Researcher: The target is a recombinase family protein from Nocardia: MIMLTIPAAIGYVRSDISGLRQQWDEIQIRSVARRLGYTLAKTIVSGPYTENPVQRLIDTVQTREAEAVIVPSADHFDGEVPTELVAVADVITVSPEQTYARWIIPPDAPADMGSR

The starting design is a 93-residue minibinder: GPPRTFNFIVLNPKLNPEGLKEIATDLALRVEARVPSRRDVRPEDYQVIIEPAKRPDEPSIVYLTRRDKKTGREYRFRLVIYPNGKVIMTELN

Backbone model:
């Protein structure tokens, strides 16, 4: 019998993009995670001076073995979802609700790194 | 209830028949995995029918069908796969 586990997601918010709507954006992320069947492991809040925010997000995704990142919109990535993030996780926007699917056949998929 | 529709964006899609099959089965598995009772589904569980685009600017259509081993229920999906990577998946029934 294969043990079935609930997949994890990481929320991501740019505080300077959300502004006064940040609490609402975080609520929406949690709502989407619940509806789509993820455990929301944490929500990362970045500011305008955060160094390498996408790399930090990638590191968290990999450390937490998350299958998805949930963001309010692509505006939180300056209008374009980073390809390097999609290489390691599905990226789900809340509005509009879309899933940028993780690479199905990535050209540089990590070699056997053990279980994630 | 009404048919569920899912919107995906696949970056750098491979649009040959093997690539279309891989896109379709991988996306279907992601949708199925969101339902706990359907997380044991494997790519080889699908019967796959591919209608490749006749022109490079037109979408391809992939149909997936499987039967649940526990309930006997049939699950069917239609995926419309556009050259730019947009995919519209509909769960049929």
């Amino acid at each position: 019998m294969i043990m079935l586990t609930i997949p994890a997601a990481i929320g991501y918010v740019r505080s300077d993009i959300s502004g006064l709507r940040q609490q609402w954006d975080e609520i929406q992320i949690r709502s989407v995670a619940r509806r789509l069947g993820y455990t929301l492991a944490k929500t990362i809040v970045s500011g305008p001076y955060t160094e390498n925010p996408v790399q930090r997000l990638i590191d968290t995704v990999q450390t937490r073995e998350a299958e998805a990142v949930i963001v309010p919109s692509a505006d939180h990535f300056d209008g374009e979802v980073p390809t390097e993030l999609v290489a390691v996780a599905d990226v789900i926007t809340v509005s509009p609700e879309q899933t940028y699917a993780r690479w199905i056949i990535p050209p540089d998929a990590p070699a056997d790194m053990g279980s994630r | 209830g009404p048919p569920r529709t899912f919107n995906f964006i696949v970056l750098n899609p491979k649009l040959n028949p093997e690539g279309l099959k891989e896109i379709a089965t991988d996306l279907a598995l992601r949708v199925e995995a969101r339902v706990p009772s359907r997380r044991d589904v494997r790519p080889e569980d699908y019967q796959v029918i591919i209608e490749p685009a006749k022109r490079p600017d037109e979408p391809s259509i992939v149909y997936l069908t499987r039967r649940d081993k526990k309930t006997g229920r049939e699950y069917r999906f239609r995926l419309v796969i556009y050259p730019n990577g947009k995919v519209i998946m509909t769960e049929l029934n």

How does it sit?

Modeller: All the structures and binding effects here are computed, and none is measured. The binder's first strand pairs with a target strand, with N7 and I9 making backbone hydrogen bonds to target T99, and I9 also to target A101. Binder L11, in the next loop, rests against a target helix. The binder's first helix lays I23 and D26 on target I104, while its R30 forms a salt bridge with target D90.

Researcher: The first round is N7Q+L11E+R34K. N7 pairs with target T99, L11 touches target T83 and V86, and helix residue R34 touches target L36. This would impair recognition of the target. True?

Modeller: True, predicted recognition is severely impaired, and no reliable pose emerges. Glutamate may be unwelcome beside the nonpolar target V86, but the three effects cannot be separated here.

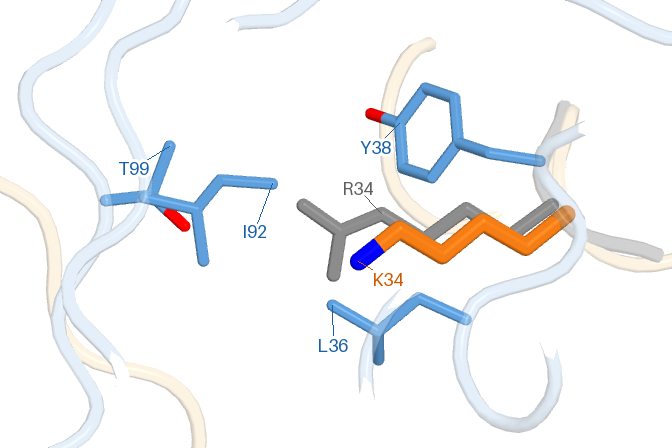
R34K laid onto the earlier pose, with the old side chain gray, the new one orange, and target L36, Y38, I92 and T99 blue. The close-ups each come from a single predicted structure, whose polar contacts are dashed; the description keeps to bonds found in a majority of the models.

Researcher: Besides R34 on target L36, helix residue P36 grazes target L4, and loop residue R39 hydrogen-bonds to the backbone of target T5. What is expected of R34V+P36V+R39A relative to the incumbent, still the starting design?

Modeller: Binding is likely much impaired, with no dependable placement. Alanine cannot make the side-chain hydrogen bond of R39, which may contribute.

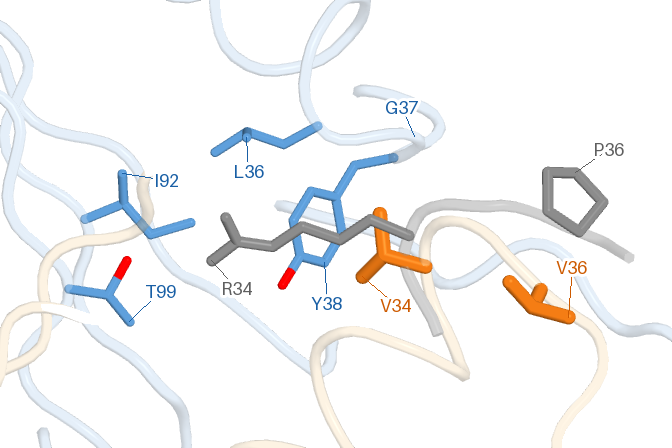
R34V and P36V near target L36, G37 and Y38.

Researcher: I9 lies against target Y100, helix residue L27 brushes target A101, and R34 meets target L36. Is my colleague right that I9L+L27W+R34V binds more poorly than the incumbent?

Modeller: Yes, far more poorly in the prediction, and its pose is uncertain. Leucine lacks the beta branching that suits isoleucine to strands, and tryptophan may crowd the interface.

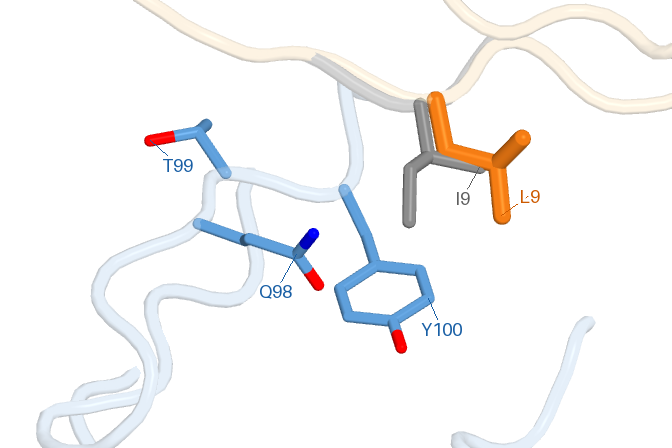
I9L laid onto the earlier pose, beside target Q98, T99 and Y100.

Researcher: R30K+R34A+R39A changes the arginines contacting target D90 and R102, target L36, and target T5, respectively. Does binding drop?

Modeller: Yes, modelled binding drops, leaving no trustworthy pose. Lysine keeps its charge, but the alanines give up both charge and reach, which could loosen this end of the interface.

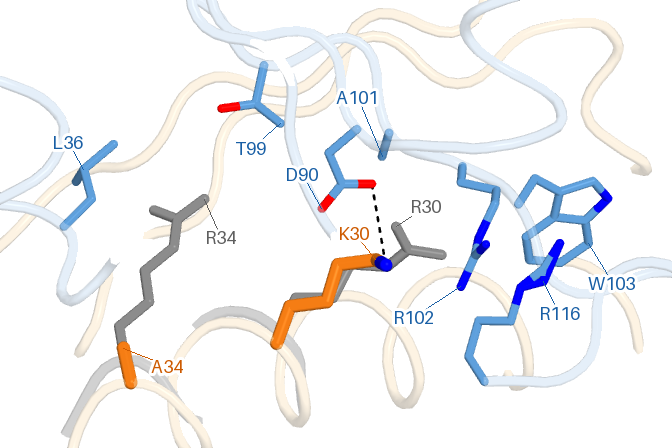
R30K and R34A near target L36, D90 and R102.

Researcher: N7 pairs with target T99 through its backbone. How does N7L alone affect the thermodynamic favourability of binding?

Modeller: It is predicted to go down, and the placement becomes unclear. Leucine has the same backbone groups, so that bond does not explain it. A polar side chain may better suit the neighbouring target E97 and Q98.

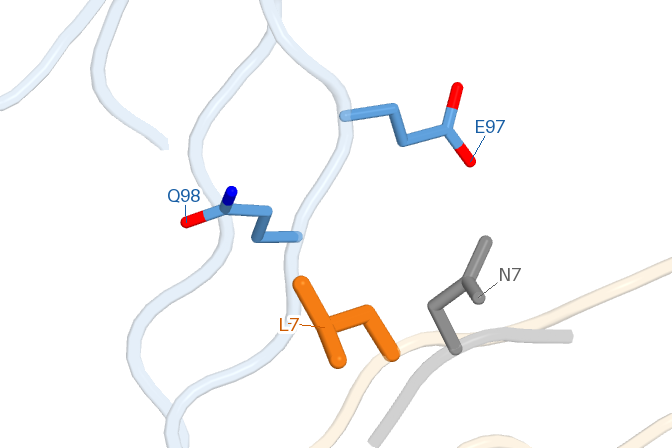
N7L beside target E97 and Q98.

Researcher: N7H+I9S replaces both strand residues that pair with target T99, including the one covering target Y100. Does it compromise recognition?

Modeller: Yes, computed recognition is badly compromised, without a credible pose. Serine is probably too small and polar to cover the tyrosine ring, though histidine may share the blame.

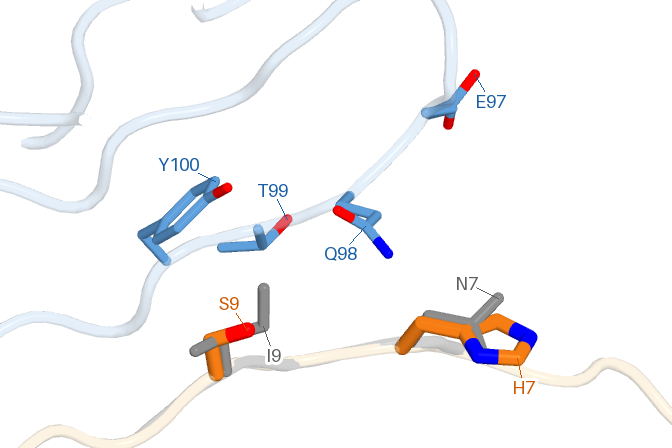
N7H and I9S laid onto the earlier pose, along target E97, Q98, T99 and Y100.

Researcher: On the helix, E22 grazes target I104 and I105, L27 grazes target A101, and R30 bonds to target D90 and the R102 backbone. E22D+L27R+R30L would impair recognition. True?

Modeller: True, it is predicted to be impaired, and the pose is unresolved. Leucine cannot form the salt bridge, and an arginine at 27 apparently does not compensate.

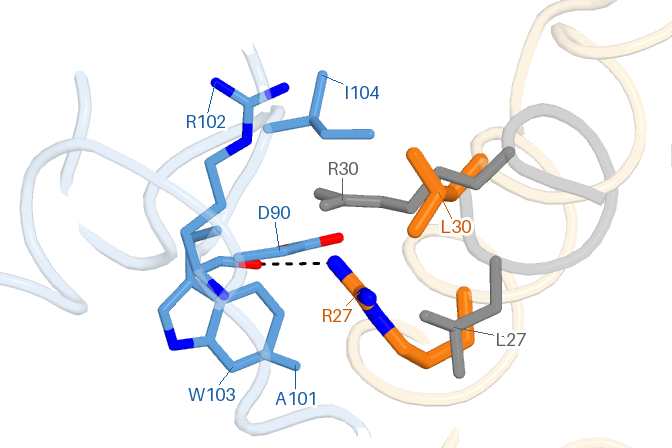
R30L and L27R near target D90, A101, R102 and I104.

Researcher: F8, on the first strand, rests against target T99. What is the expected outcome of F8Y relative to the incumbent?

Modeller: Binding is likely much improved, and this becomes the incumbent. Y8 still rests on target T99, while R34 loses its packing against target L36. The added hydroxyl may suit a partly exposed edge, but the contacts do not explain so large a gain.

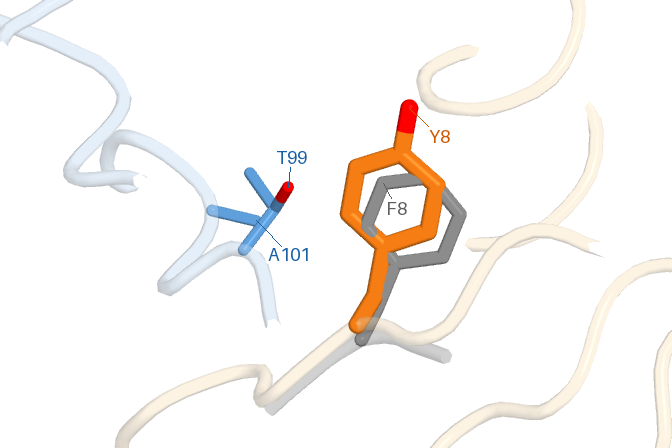
F8Y beside target T99 and A101.

Researcher: In this incumbent, R30 keeps its bonds to target D90 and the R102 backbone. My colleague thinks R30I binds more poorly. Your opinion?

Modeller: The prediction agrees, by a wide margin, and offers no firm pose. Isoleucine can make neither bond, which suggests that this site needs a long, positively charged side chain.

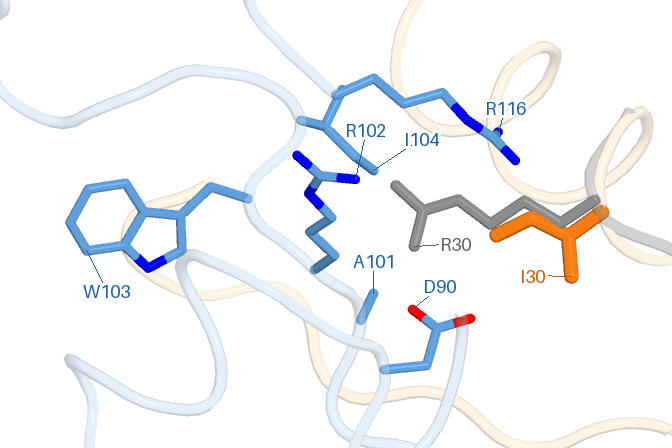
R30I laid onto the earlier pose, near target D90, R102 and I104.

Researcher: L11 now touches target V86, and L27 touches target I104. Judge L11A+L27F: does binding drop?

Modeller: Yes, predicted binding drops steeply, with no settled placement. Alanine may fall short of target V86, or the rigid phenylalanine ring may fit poorly beside target I104.

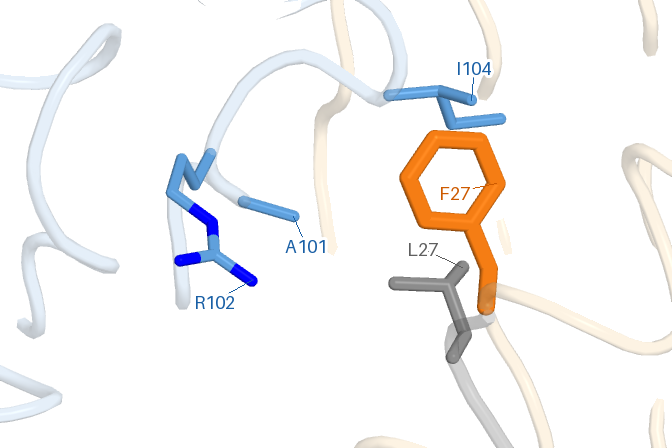
L27F beside target A101, R102 and I104.

Researcher: Strand residue V10 contacts target I104, while loop residue N12 has no lasting partner. How does V10I+N12D affect the favourability of binding?

Modeller: It goes down in the model. I10 only skims target A101 and I104, and R30 stops packing against target R102, although R34 gains a hydrogen bond to the target L36 backbone. The larger isoleucine may disturb the fit, but the new charge could also matter.

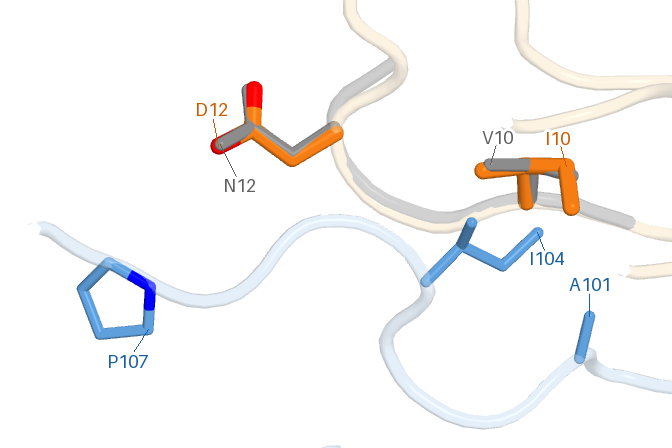
V10I and N12D with target A101, I104 and P107.

Researcher: R34 now lies against target Y38 and hydrogen-bonds to it. Does R34L compromise recognition?

Modeller: Yes, predicted recognition suffers greatly, and no convincing pose remains. Leucine cannot supply that hydrogen bond, which may matter as the binder currently sits.

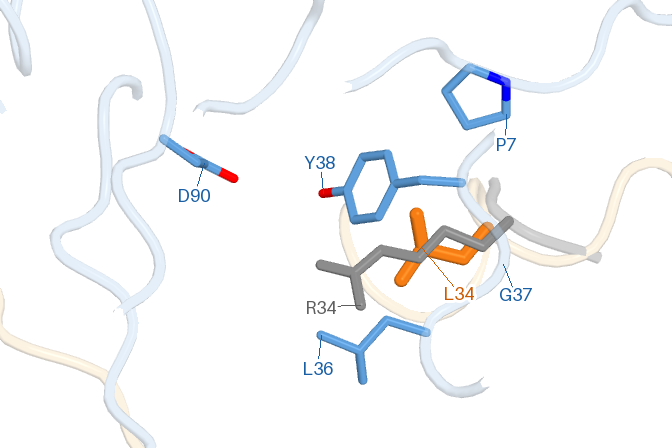
R34L near target P7, L36, G37 and Y38.

Researcher: N7 pairs with target T99, and helix residue D26 leans on target I104. N7S+D26L would impair recognition. True?

Modeller: True, the computed impairment is large. L26 still leans on target I104, but S7 only brushes target Q98 and T99 and loses the backbone bond. Frayed strand pairing is a plausible cause, though removing the aspartate may cost something too.

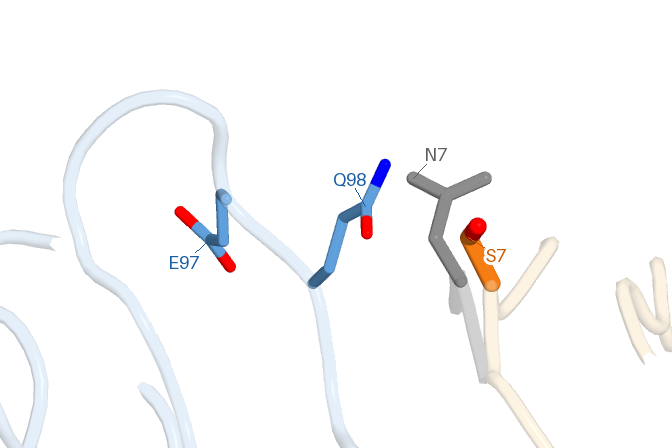
N7S beside target E97 and Q98.

Researcher: L11, I23 and R34 touch target V86, I104 and Y38, respectively. What is expected of L11A+I23V+R34G against the incumbent?

Modeller: Binding is likely far weaker, and the placement is unreliable. Each substitution shrinks a contacting residue, and glycine may also destabilise the helix.

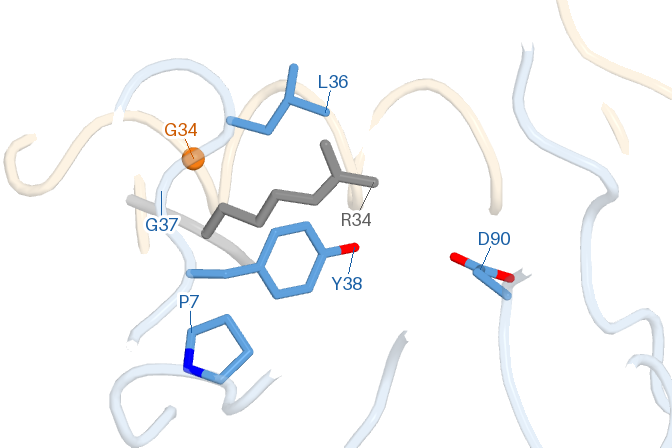
R34G near target P7, L36, G37 and Y38.

Researcher: Loop residue K14 rests on target I105, with L11 on target V86 and R34 on target Y38. Does L11A+K14L+R34V bind more poorly, as my colleague suspects?

Modeller: Yes, it is predicted to bind much more poorly, with no clear pose. Every variant with L11A fares badly, which hints that leucine's reach matters, but other substitutions always accompany it.

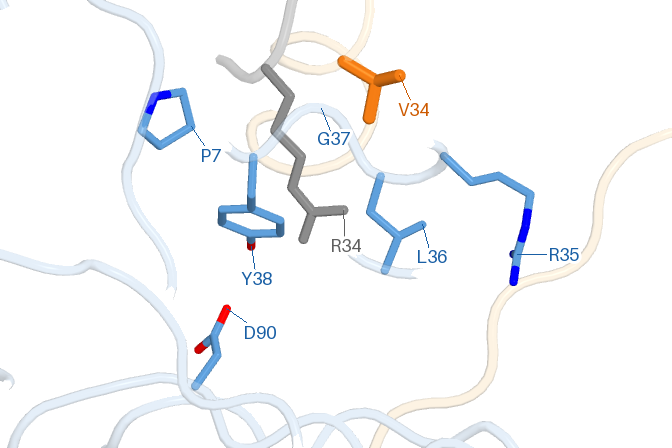
R34V near target P7, L36, G37 and Y38.

Researcher: Judge N7Q alone, at the strand position that pairs with target T99. Does binding drop?

Modeller: Yes, modelled binding drops sharply. Q7 keeps the backbone bond, so the contacts leave the loss unexplained. Glutamine is only one methylene longer, suggesting that polarity alone is not enough here.

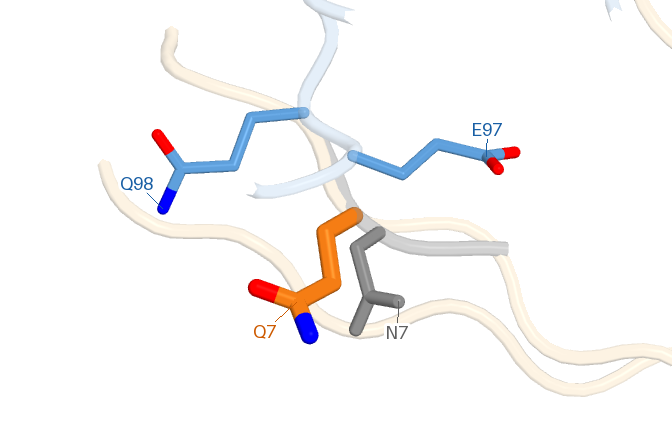
N7Q beside target E97 and Q98.

Researcher: On the helix, E18 has no stable target contact, E22 touches target I104, and R30 bonds to target D90 and the R102 backbone. How does E18D+E22A+R30K affect the favourability of binding?

Modeller: It is predicted to go up, and all three join F8Y in the incumbent. K30 keeps both bonds, despite the nearby positive charge of target R102, and D18 has no steady partner. The pose shifts, bringing A22, V10 and I23 against target W103, and L11 against target Y100. The small alanine may make room for the tryptophan, though no variant isolates it.

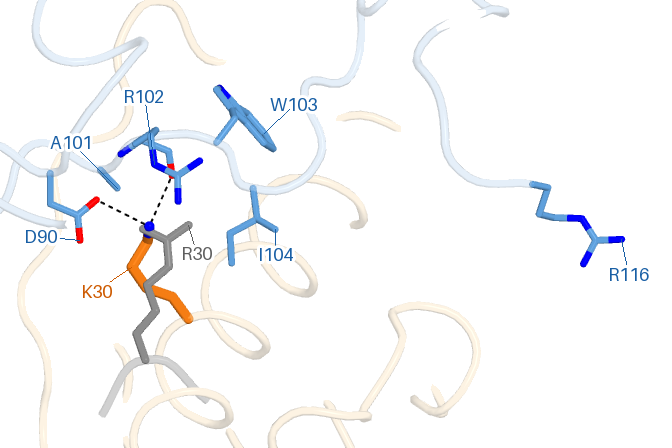
R30K near target D90, R102, W103 and I104.

Researcher: R34 now hydrogen-bonds to the backbone of target L36, and binder P36 has no persistent contact. Does R34L+P36N compromise recognition?

Modeller: No, predicted recognition improves, and both enter the incumbent. L34 nestles against target P7, G37 and Y38, while N36 has no lasting contact. Binder L29 gains target I104, K30 gains target A101, and R39 forms a salt bridge with target E67. V10 lets go of target W103, and L11 of target Y100.

R34L alone fares badly on the earlier incumbent, so context matters. The shifted pose may let leucine reach this largely nonpolar patch, or replacing proline may let the helix end adjust.

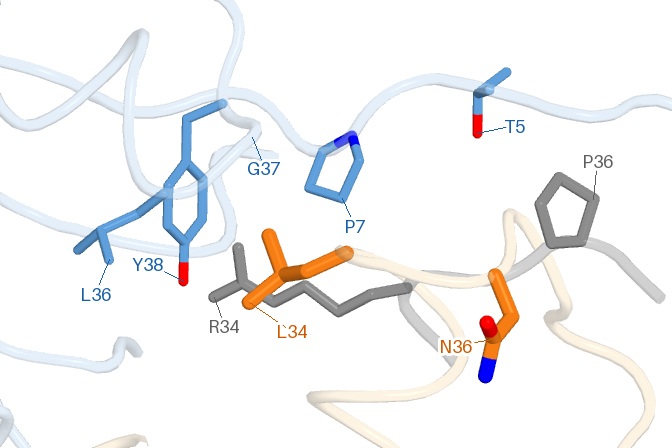
R34L and P36N with target T5, P7, L36, G37 and Y38.

Researcher: Loop residue P43 sits against target I105. P43H would impair recognition. True?

Modeller: True, the predicted impairment is large, so the incumbent stays. H43 still touches target I105, but L29 loses target I104, and K30 loses target A101 and I104. A bulkier residue without proline's rigidity may ease the helix away.

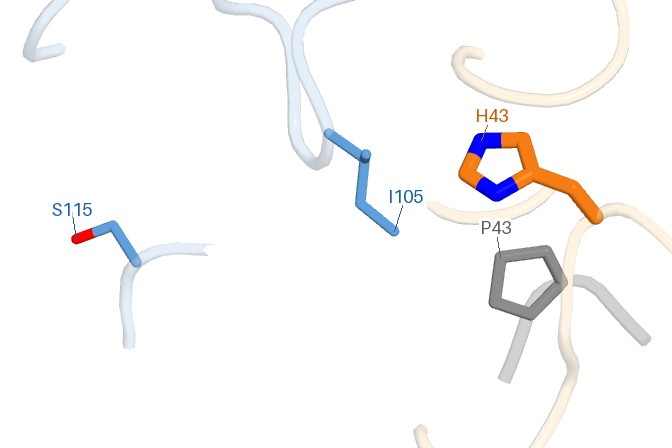
P43H beside target I105 and S115.

Researcher: Which design is best overall?

Modeller: It is F8Y+E18D+E22A+R30K+R34L+P36N, with a confidently modelled interface and far better predicted binding than the start: GPPRTFNYIVLNPKLNPDGLKAIATDLALKVEALVNSRRDVRPEDYQVIIEPAKRPDEPSIVYLTRRDKKTGREYRFRLVIYPNGKVIMTELN

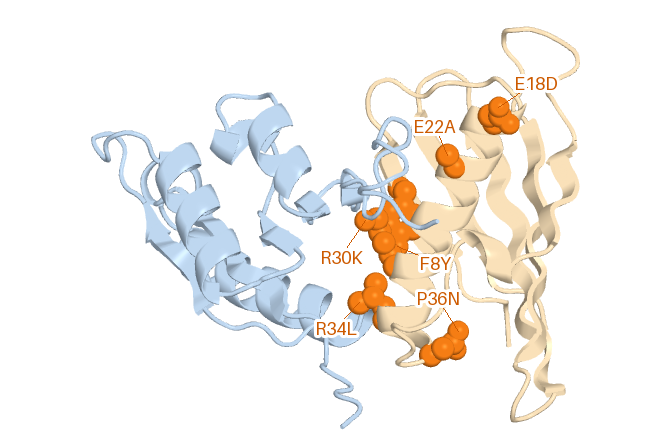
The final complex, with the target pale blue, the binder pale orange, and side chains that differ from the start as orange spheres.

Researcher: What does this target want from a binder?

Modeller: The predictions favour a strand paired with target T99 and A101, carrying asparagine at 7, tyrosine at 8, and isoleucine at 9 against target Q98 and Y100. Leucine at 11 then reaches target V86.

Along the helix, they favour nonpolar A22 and I23 against target W103, L29 against target I104, and D26 hydrogen-bonding to the backbone of target I104 and I105. Position 30 appears to need lysine or arginine for target D90. Leucine at 34 suits target P7, G37 and Y38, but its benefit appears only alongside P36N after the pose shifts. Beyond the helix, R39 holds target T5 and E67, and P43 rests on target I105.

They disfavour leucine or glutamine at 7, a hydrophobic residue at 30, and histidine at 43. Enlarging 27, or shrinking 9, 11 or 39, also looks risky, although that evidence comes only from combined substitutions.